# Designing a minibinder against a dinitrogenase iron-molybdenum cofactor protein

The target was a protein annotated as dinitrogenase iron-molybdenum cofactor, possibly a single domain of it. The site comprised an exposed strand edge, neighbouring loops and one face of a helix. Every structure and binding outcome described here was computed, not measured.

Target sequence: MIKMSTKKIAFPGTVEGLNGELVGHFGHTPTFLTIEYDENTKAVITVEVIQNSPHEQGGCMTPVMLLKNNGVSEVVVGGIGQRPLMGFIQVGIEPYRGIQGTIKQNFEAFKQNLLKKLSQATCQH

Starting binder, 86 residues: QTTFTPSELNDLMWDILDRMIRRYLRKNGGKSFRWTLADAAAAAASGNGDAFFTALFRFLFNNDFDFGDDDFDFDDFADFYRARRR

The predicted pose of the binder on its target:
């Protein structure tokens, strides 16, 4: 019997795709790229581009709920304000500090446990 | 030689995926782009090029991916596949 246990990690997207640079500010990205992967093997299962609908949405918490509603459990960010960071933690999305590089490079670093978790930093201003 | 390493097929899978994502973004689709790679990833992990290309093309056709007017170029795949021969 083989059990699939999957997780979904999100990256602020660019028009340049996986080889585009990680978008610097979380709330300004037009899209999120998500990767669903097997938690045990890290094998990729599904990749998705999610539109971050502008307008009508207020505050930084709206993108946090977008990702939560799409089943995201982890997010990699280059720059992020305190409000969205605390929002991620409150809804159970683990935020990671991205490295200088592309989305693909950041996913590889994530798989190797090279990205720093941001959850402890949210208790301080 | 038509034998591929898992690393080579994994790299090719990511290159194809990036081309598909860029094509989606360039078309300014309001549509979600979603590609389930599980079969292709399994074939890549085993180093099985025939299974990999079978899984890849099945997913492209099953998702109604339009090849007619884009930068998507099957010759790039053929060149990569042939480069493993000498």
């Amino acid at each position: 019997m083989i059990k699939m246990s999957t997780k979904k990690i999100a990256f602020p997207g660019t028009v340049e795709g996986l080889n585009g640079e990680l978008v610097g500010h979380f709330g300004h990205t037009p899209t999120f790229l998500t990767i669903e992967y097997d938690e045990n093997t890290k094998a990729v299962i599904t990749v998705e581009v999610i539109q971050n609908s502008p307008h009508e949405q207020g505050g930084c918490m709206t993108p946090v709920m977008l990702l939560k509603n799409n089943g995201v459990s982890e997010v990699v960010v280059g720059g992020i304000g305190q409000r969205p960071l605390m929002g991620f933690i409150q809804v159970g999305i683990e935020p990671y500090r991205g490295i200088q590089g592309t989305i693909k490079q950041n996913f590889e670093a994530f798989k190797q446990n090279l990205l720093k978790k941001l959850s402890q930093a949210t208790c301080q201003h | 030689q038509t034998t591929f390493t898992p690393s080579e097929l994994n790299d090719l899978m990511w290159d194809i995926l990036d081309r598909m994502i860029r094509r989606y973004l360039r078309k300014n689709g309001g549509k979600s782009f979603r590609w389930t790679l599980a079969d292709a990833a399994a074939a890549a992990a085993s180093g099985n090029g025939d299974a990999f290309f079978t899984a890849l093309f099945r997913f492209l056709f099953n998702n109604d991916f339009d090849f007619g007017d884009d930068d998507f170029d099957f010759d790039d795949f053929a060149d990569f596949y042939r480069a493993r021969r000498r």

In the starting model, binder residues F33 to A38 ran along target I45 to V49, pairing backbone to backbone. The binder's first helix lay over the target loop from V15 to N19, and its W14 reached across to target K104 and F107. At each step, a script made swaps in the incumbent, the best binder so far.

## Step 1: R22E+L25V

Against the target, R22E+L25V was predicted to perform worse than the incumbent. In the binder's first helix, R22 had rested against target E16, whereas E22 only grazed target N19. Binder V25 still met target V15. An acid near E16 may have been unwelcome, though the shorter side chain at 25 could also have contributed.

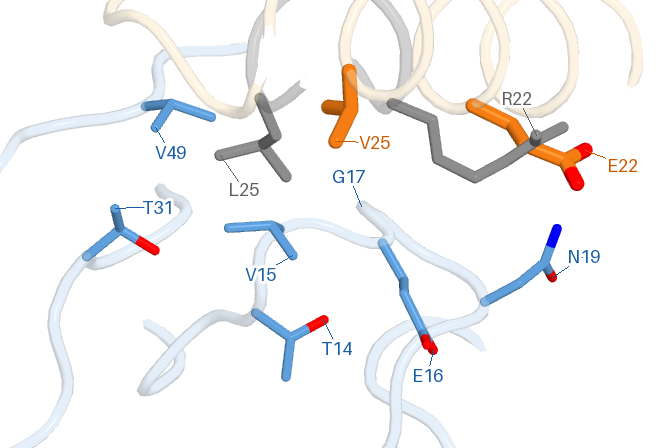
R22E+L25V near target V15, E16 and N19, with old side chains in gray, new ones in orange and target residues in blue. The close-ups each come from a single predicted structure, whose polar contacts are dashed; the discussion ignores those that don't recur across predictions.

## Step 2: N10E+W35Y+A41S

My guess from the models was that N10E+W35Y+A41S strengthened binding. Binder N10 had lacked a steady partner, while E10 formed a salt bridge with target K111, despite the like charge of target E108 nearby. In the second helix, S41 hydrogen-bonded to the backbone of target V44, which alanine had only brushed. Binder Y35 retained the backbone pairing with target V47.

The new polar contacts plausibly outweighed binder T36 losing its hold on target I45 and T46. All three swaps were carried forward.

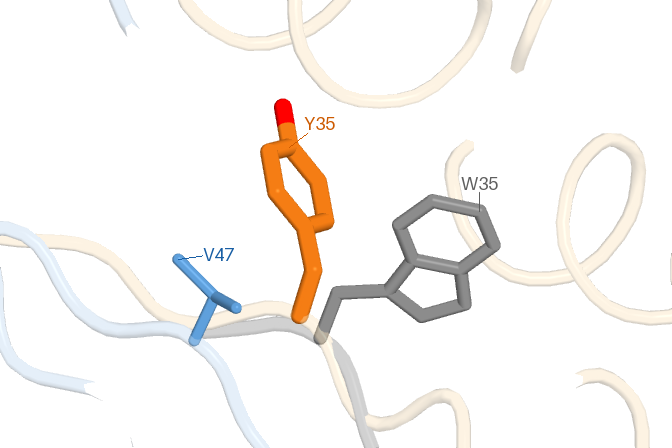
W35Y beside target V47.

## Step 3: G30N+K31S+Y35I+T36Y

In the incumbent, G30N+K31S+Y35I+T36Y seemed unfavorable to predicted binding. Binder loop positions 30 and 31 stayed at the fringe of target Q51, and 31 lost a faint contact with target E56. In the strand, I35 still paired with target V47, and Y36 made as little of target I45 and T46 as threonine had. These small differences did not explain the decline.

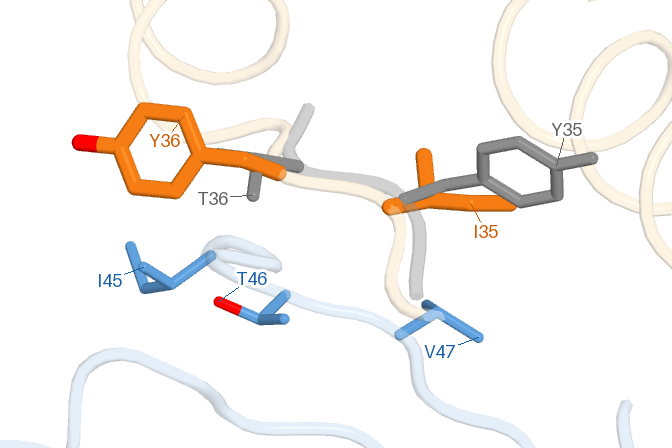
Y35I+T36Y alongside target I45, T46 and V47.

## Step 4: L17F+R22K+L25F+L37V

The L17F+R22K+L25F+L37V variant fared far worse than the incumbent in the prediction. Yet the old contacts survived: binder F17 lay on target L18 and V47, K22 on target E16, and V37 paired with target I45. Binder F25 added target T31 to its contact with V15, and binder I21 reached target L33. The extra packing brought no net benefit, and the contacts left the cause unclear.

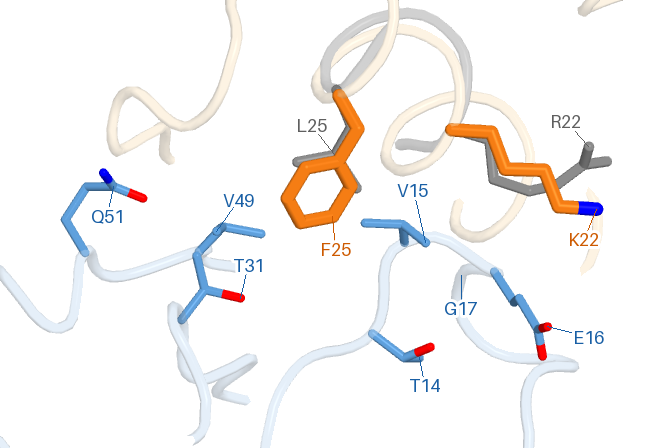
R22K+L25F near target V15, E16 and T31.

## Step 5: D18Y+R34F+A38I

I read the models as saying that D18Y+R34F+A38I greatly weakened binding. The variant could not be placed reliably on the target, so I could judge only what had been replaced. Binder D18 had hydrogen-bonded to target N19 and the L18 backbone, R34 had lain across target T46 and E48, and A38 had sat against target I45. Bulky substitutes may have crowded these close approaches.

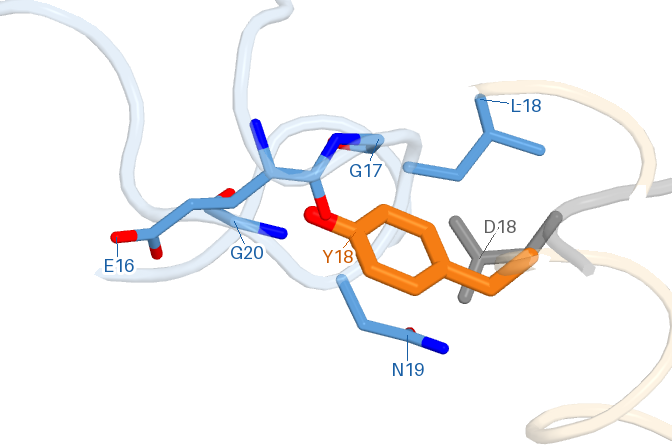
D18Y near target L18 and N19, with the variant laid onto the earlier design's pose.

## Step 6: R22M+R34T+L37G

R22M+R34T+L37G appeared strongly unfavorable to modelled binding. No dependable docking emerged. The swaps removed the binder arginines beside target E16 and E48, probably sacrificing charge complementarity. Glycine may also have loosened the backbone at binder 37, which had paired with target I45.

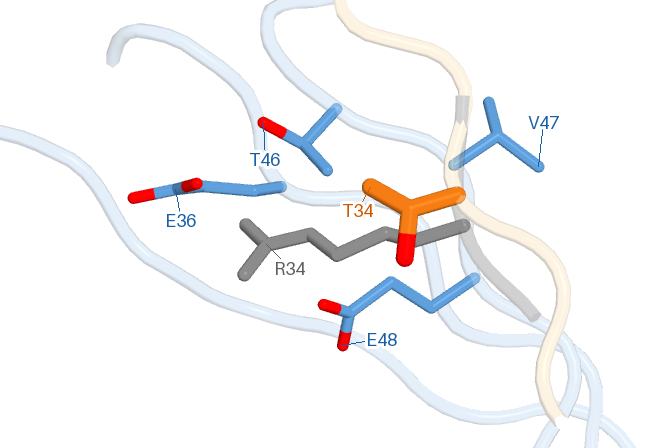
R34T opposite target T46, V47 and E48.

## Step 7: F33W+L37R

Against the target, F33W+L37R was computed to do far worse than the incumbent. Its placement was uncertain. Binder F33 had both paired with and leaned on target V49, while L37 had paired with target I45. A larger ring and a new charge may have disturbed the two ends of the strand pairing.

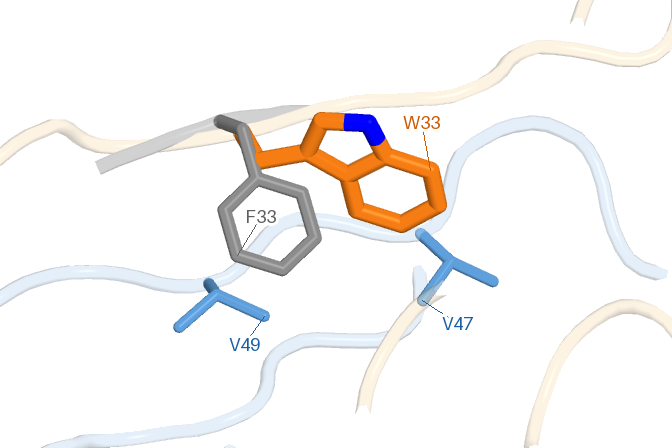
F33W near target V47 and V49.

## Step 8: D18Y+L25F

My expectation from the models was that D18Y+L25F weakened binding severely. Again, no convincing complex formed. Binder D18 had supplied hydrogen bonds to the target loop, and L25 had covered target V15. Aromatic rings may have been too large here, but each swap had previously appeared only alongside others, so neither could be blamed alone.

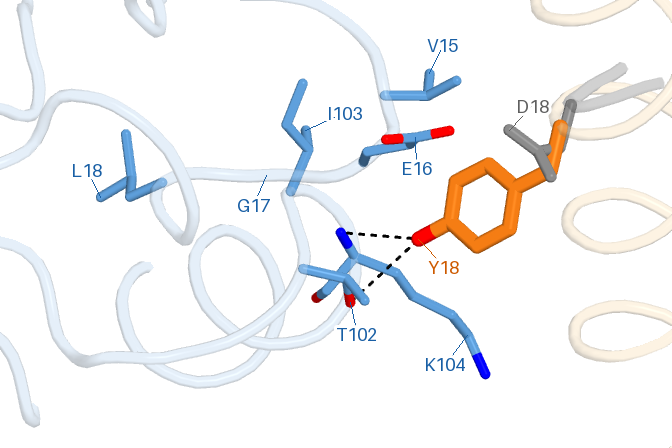
D18Y with target V15, E16, G17, L18 and K104.

## Step 9: E10M+F33L+T36A

Placed in the incumbent, E10M+F33L+T36A looked highly unfavorable to predicted binding. Binder M10 lost the salt bridge to target K111. Binder L33 kept its backbone pairing with target V49 but no longer packed against it, and position 36 remained marginal. Both the lost charge pair and the lost nonpolar contact were plausible causes.

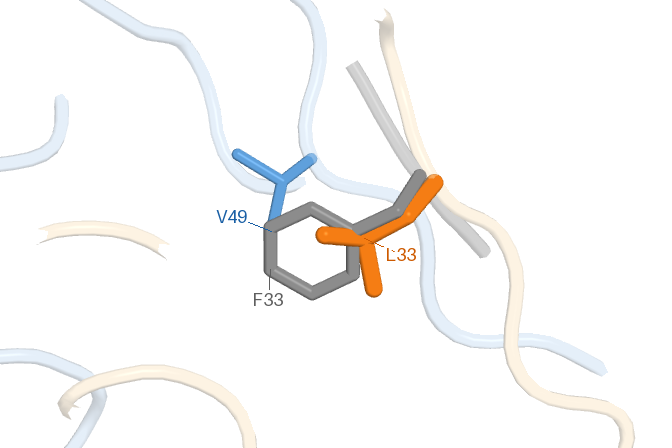
F33L beside target V49.

## Step 10: F33L+L37H

The F33L+L37H variant was predicted to fall far below the incumbent. This time binder L33 did pack against target V49, H37 added contact with target V44, and T36 regained its hydrogen bond to target T46. However, binder L17 came off target L18 and V47, and binder A38 lost its backbone bond to target I45. I inferred that the swaps had shifted how the helices sat.

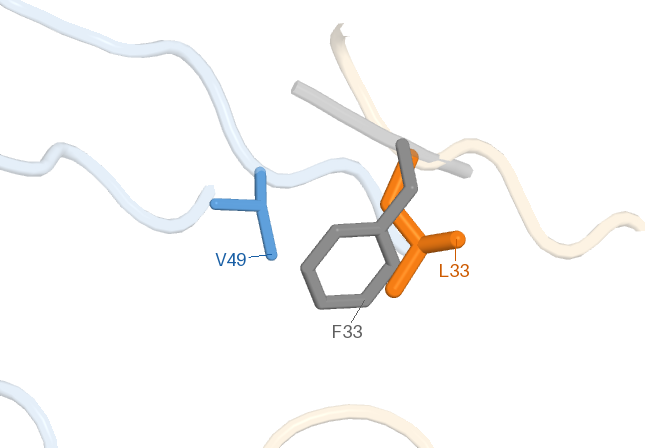
F33L next to target V49.

## Step 11: W14L+D18N+L25H+A45Q

My guess, on the computed evidence, was that W14L+D18N+L25H+A45Q strengthened binding. Binder L14 kept target L18 and K104 but gave up tryptophan's reach to target I35, V44, V47 and F107. Binder N18 left target N19, hydrogen-bonded to the backbones of target E16 and L18, and packed against G17 and L18. Unlike aspartate, asparagine can donate hydrogen bonds, which may have suited this loop.

Binder H25 stayed on target V15. Binder Q45, where alanine had found no steady partner, bonded to the backbone of target T41 and lay against T41 and A43. Elsewhere, binder R22 traded packing for a salt bridge with target E16, T36 bonded to target T46, and I21 left target L18. The four swaps were kept, with the credit undivided.

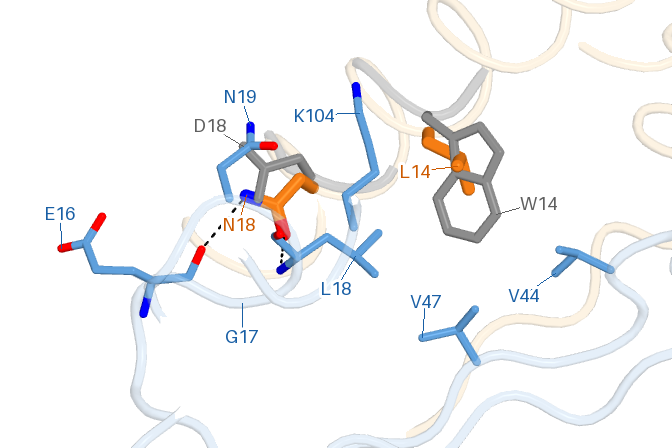
W14L+D18N among target E16, G17, L18, N19 and K104.

## Step 12: F33T+A38Y

F33T+A38Y seemed very damaging to predicted binding. The models gave no trustworthy arrangement. Threonine removed the binder's ring from target V49, and tyrosine added bulk where binder A38 had fitted closely against target I45. Either could have unseated the strand.

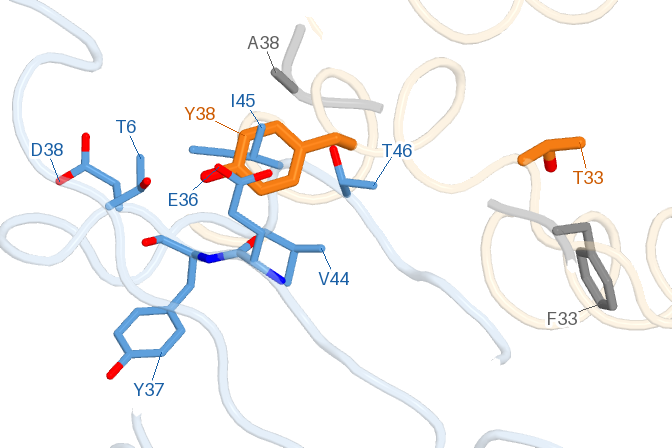
F33T+A38Y with target V44, I45 and T46, the variant laid onto the earlier design's pose.

## Step 13: D15P+F33Y+R34E

Against the target, D15P+F33Y+R34E performed far worse than the incumbent in the calculations. Its position was unresolved. Binder D15 had only skimmed target N19, but proline could have broken the first helix. Binder Y33 added a hydroxyl to the ring that had met target V49, and E34 put an acid where arginine had faced target E48.

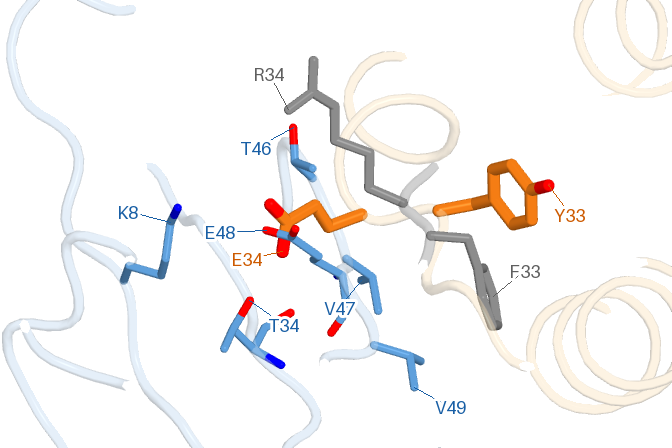
F33Y+R34E along target T46 to V49, with the variant laid onto the earlier design's pose.

## Step 14: S32N+L37I

I took the models to mean that S32N+L37I strengthened binding. Binder N32 kept serine's hydrogen bond to the backbone of target Q51 and added packing against target I50. Binder I37 preserved the pairing with target I45, and R22 settled back against target E16. Asparagine's longer reach may have helped, as may isoleucine's preference for an extended backbone, although the similarly branched valine had appeared in a poor variant. Both swaps entered the incumbent.

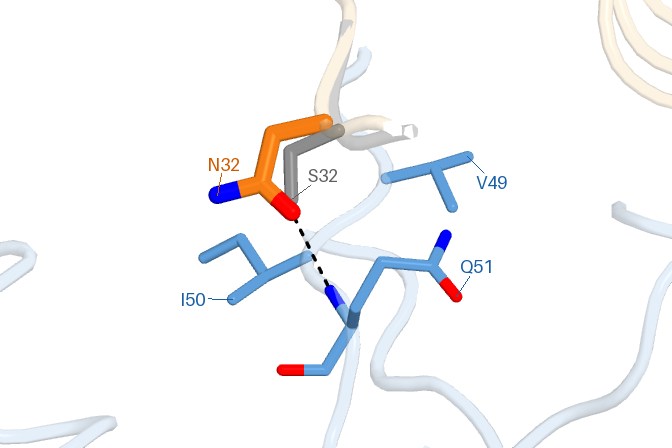
S32N beside target V49, I50 and Q51.

## Step 15: E10A+D15E+N18P+S41N

In the incumbent, E10A+D15E+N18P+S41N appeared deeply unfavorable to computed binding. No credible pose was found. The swaps replaced the binder side chains that had bonded to target K111, the E16 and L18 backbones, and the V44 backbone. Proline at binder 18 also risked kinking the helix, while D15E altered only a peripheral contact.

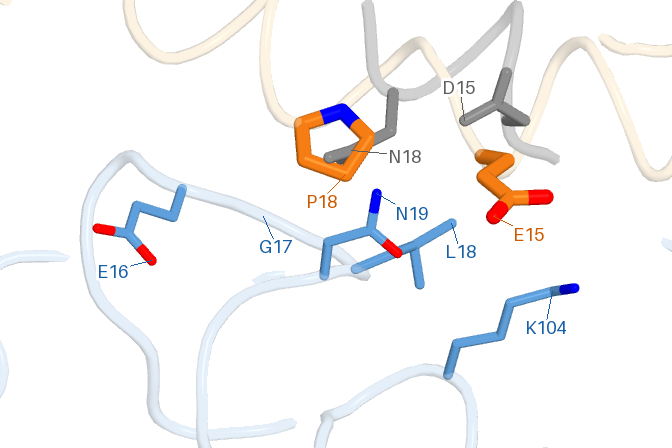
D15E+N18P near target E16, G17, L18 and N19.

## Step 16: F33T+Q45A+A78L

The F33T+Q45A+A78L variant was predicted to do far worse than the incumbent. It too lacked a reliable placement. It gave up the binder's ring at target V49 and the glutamine that had reached target T41 and A43. Binder A78, in the fourth helix, had made no steady target contact, so any effect there was probably indirect.

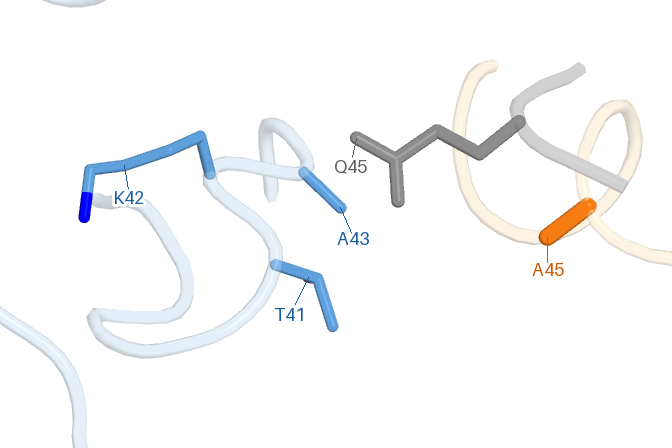
Q45A near target T41, K42 and A43, with the variant laid onto the earlier design's pose.

## The resulting binder

The best design was the incumbent from step 14, carrying N10E+W14L+D18N+L25H+S32N+W35Y+L37I+A41S+A45Q. It was predicted to bind far better than the start, with a confidently modelled interface.

Final sequence: QTTFTPSELEDLMLDILNRMIRRYHRKNGGKNFRYTIADASAAAQSGNGDAFFTALFRFLFNNDFDFGDDDFDFDDFADFYRARRR

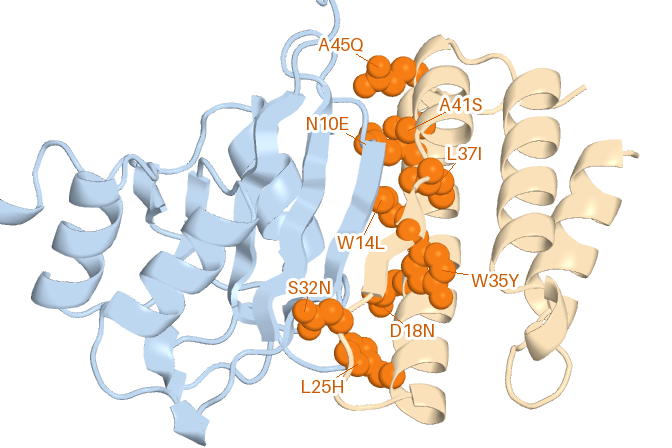
The whole final complex, with the target in pale blue, the binder in pale orange and side chains that differ from the start as orange spheres.

## What this target wants

The predictions favored a binder strand paired with target I45, V47 and V49, although no swap was tested alone. Phenylalanine at binder 33, arginine at 34 and small alanine at 38 were common to every improvement, and every variant replacing one fared far worse. Isoleucine or leucine suited binder 37.

Along the first helix, the models favored acids at binder 10 and 11 facing target K111 and K104, leucines at 14 and 17 over target L18, and arginine at 22 beside target E16. Histidine at binder 25 was accommodated on target V15. The best design also used compact or flexible polar side chains to bond to exposed target backbone: binder N18 to E16 and L18, N32 to Q51, S41 to V44, and Q45 to T41.

The predictions argued against acids facing target E16 or E48, prolines in the first helix, large side chains at binder 18 or 38, and phenylalanine at 17 or 25. Well-placed polar partners around an intact strand pairing accompanied better predicted binding more often than added hydrophobic bulk did.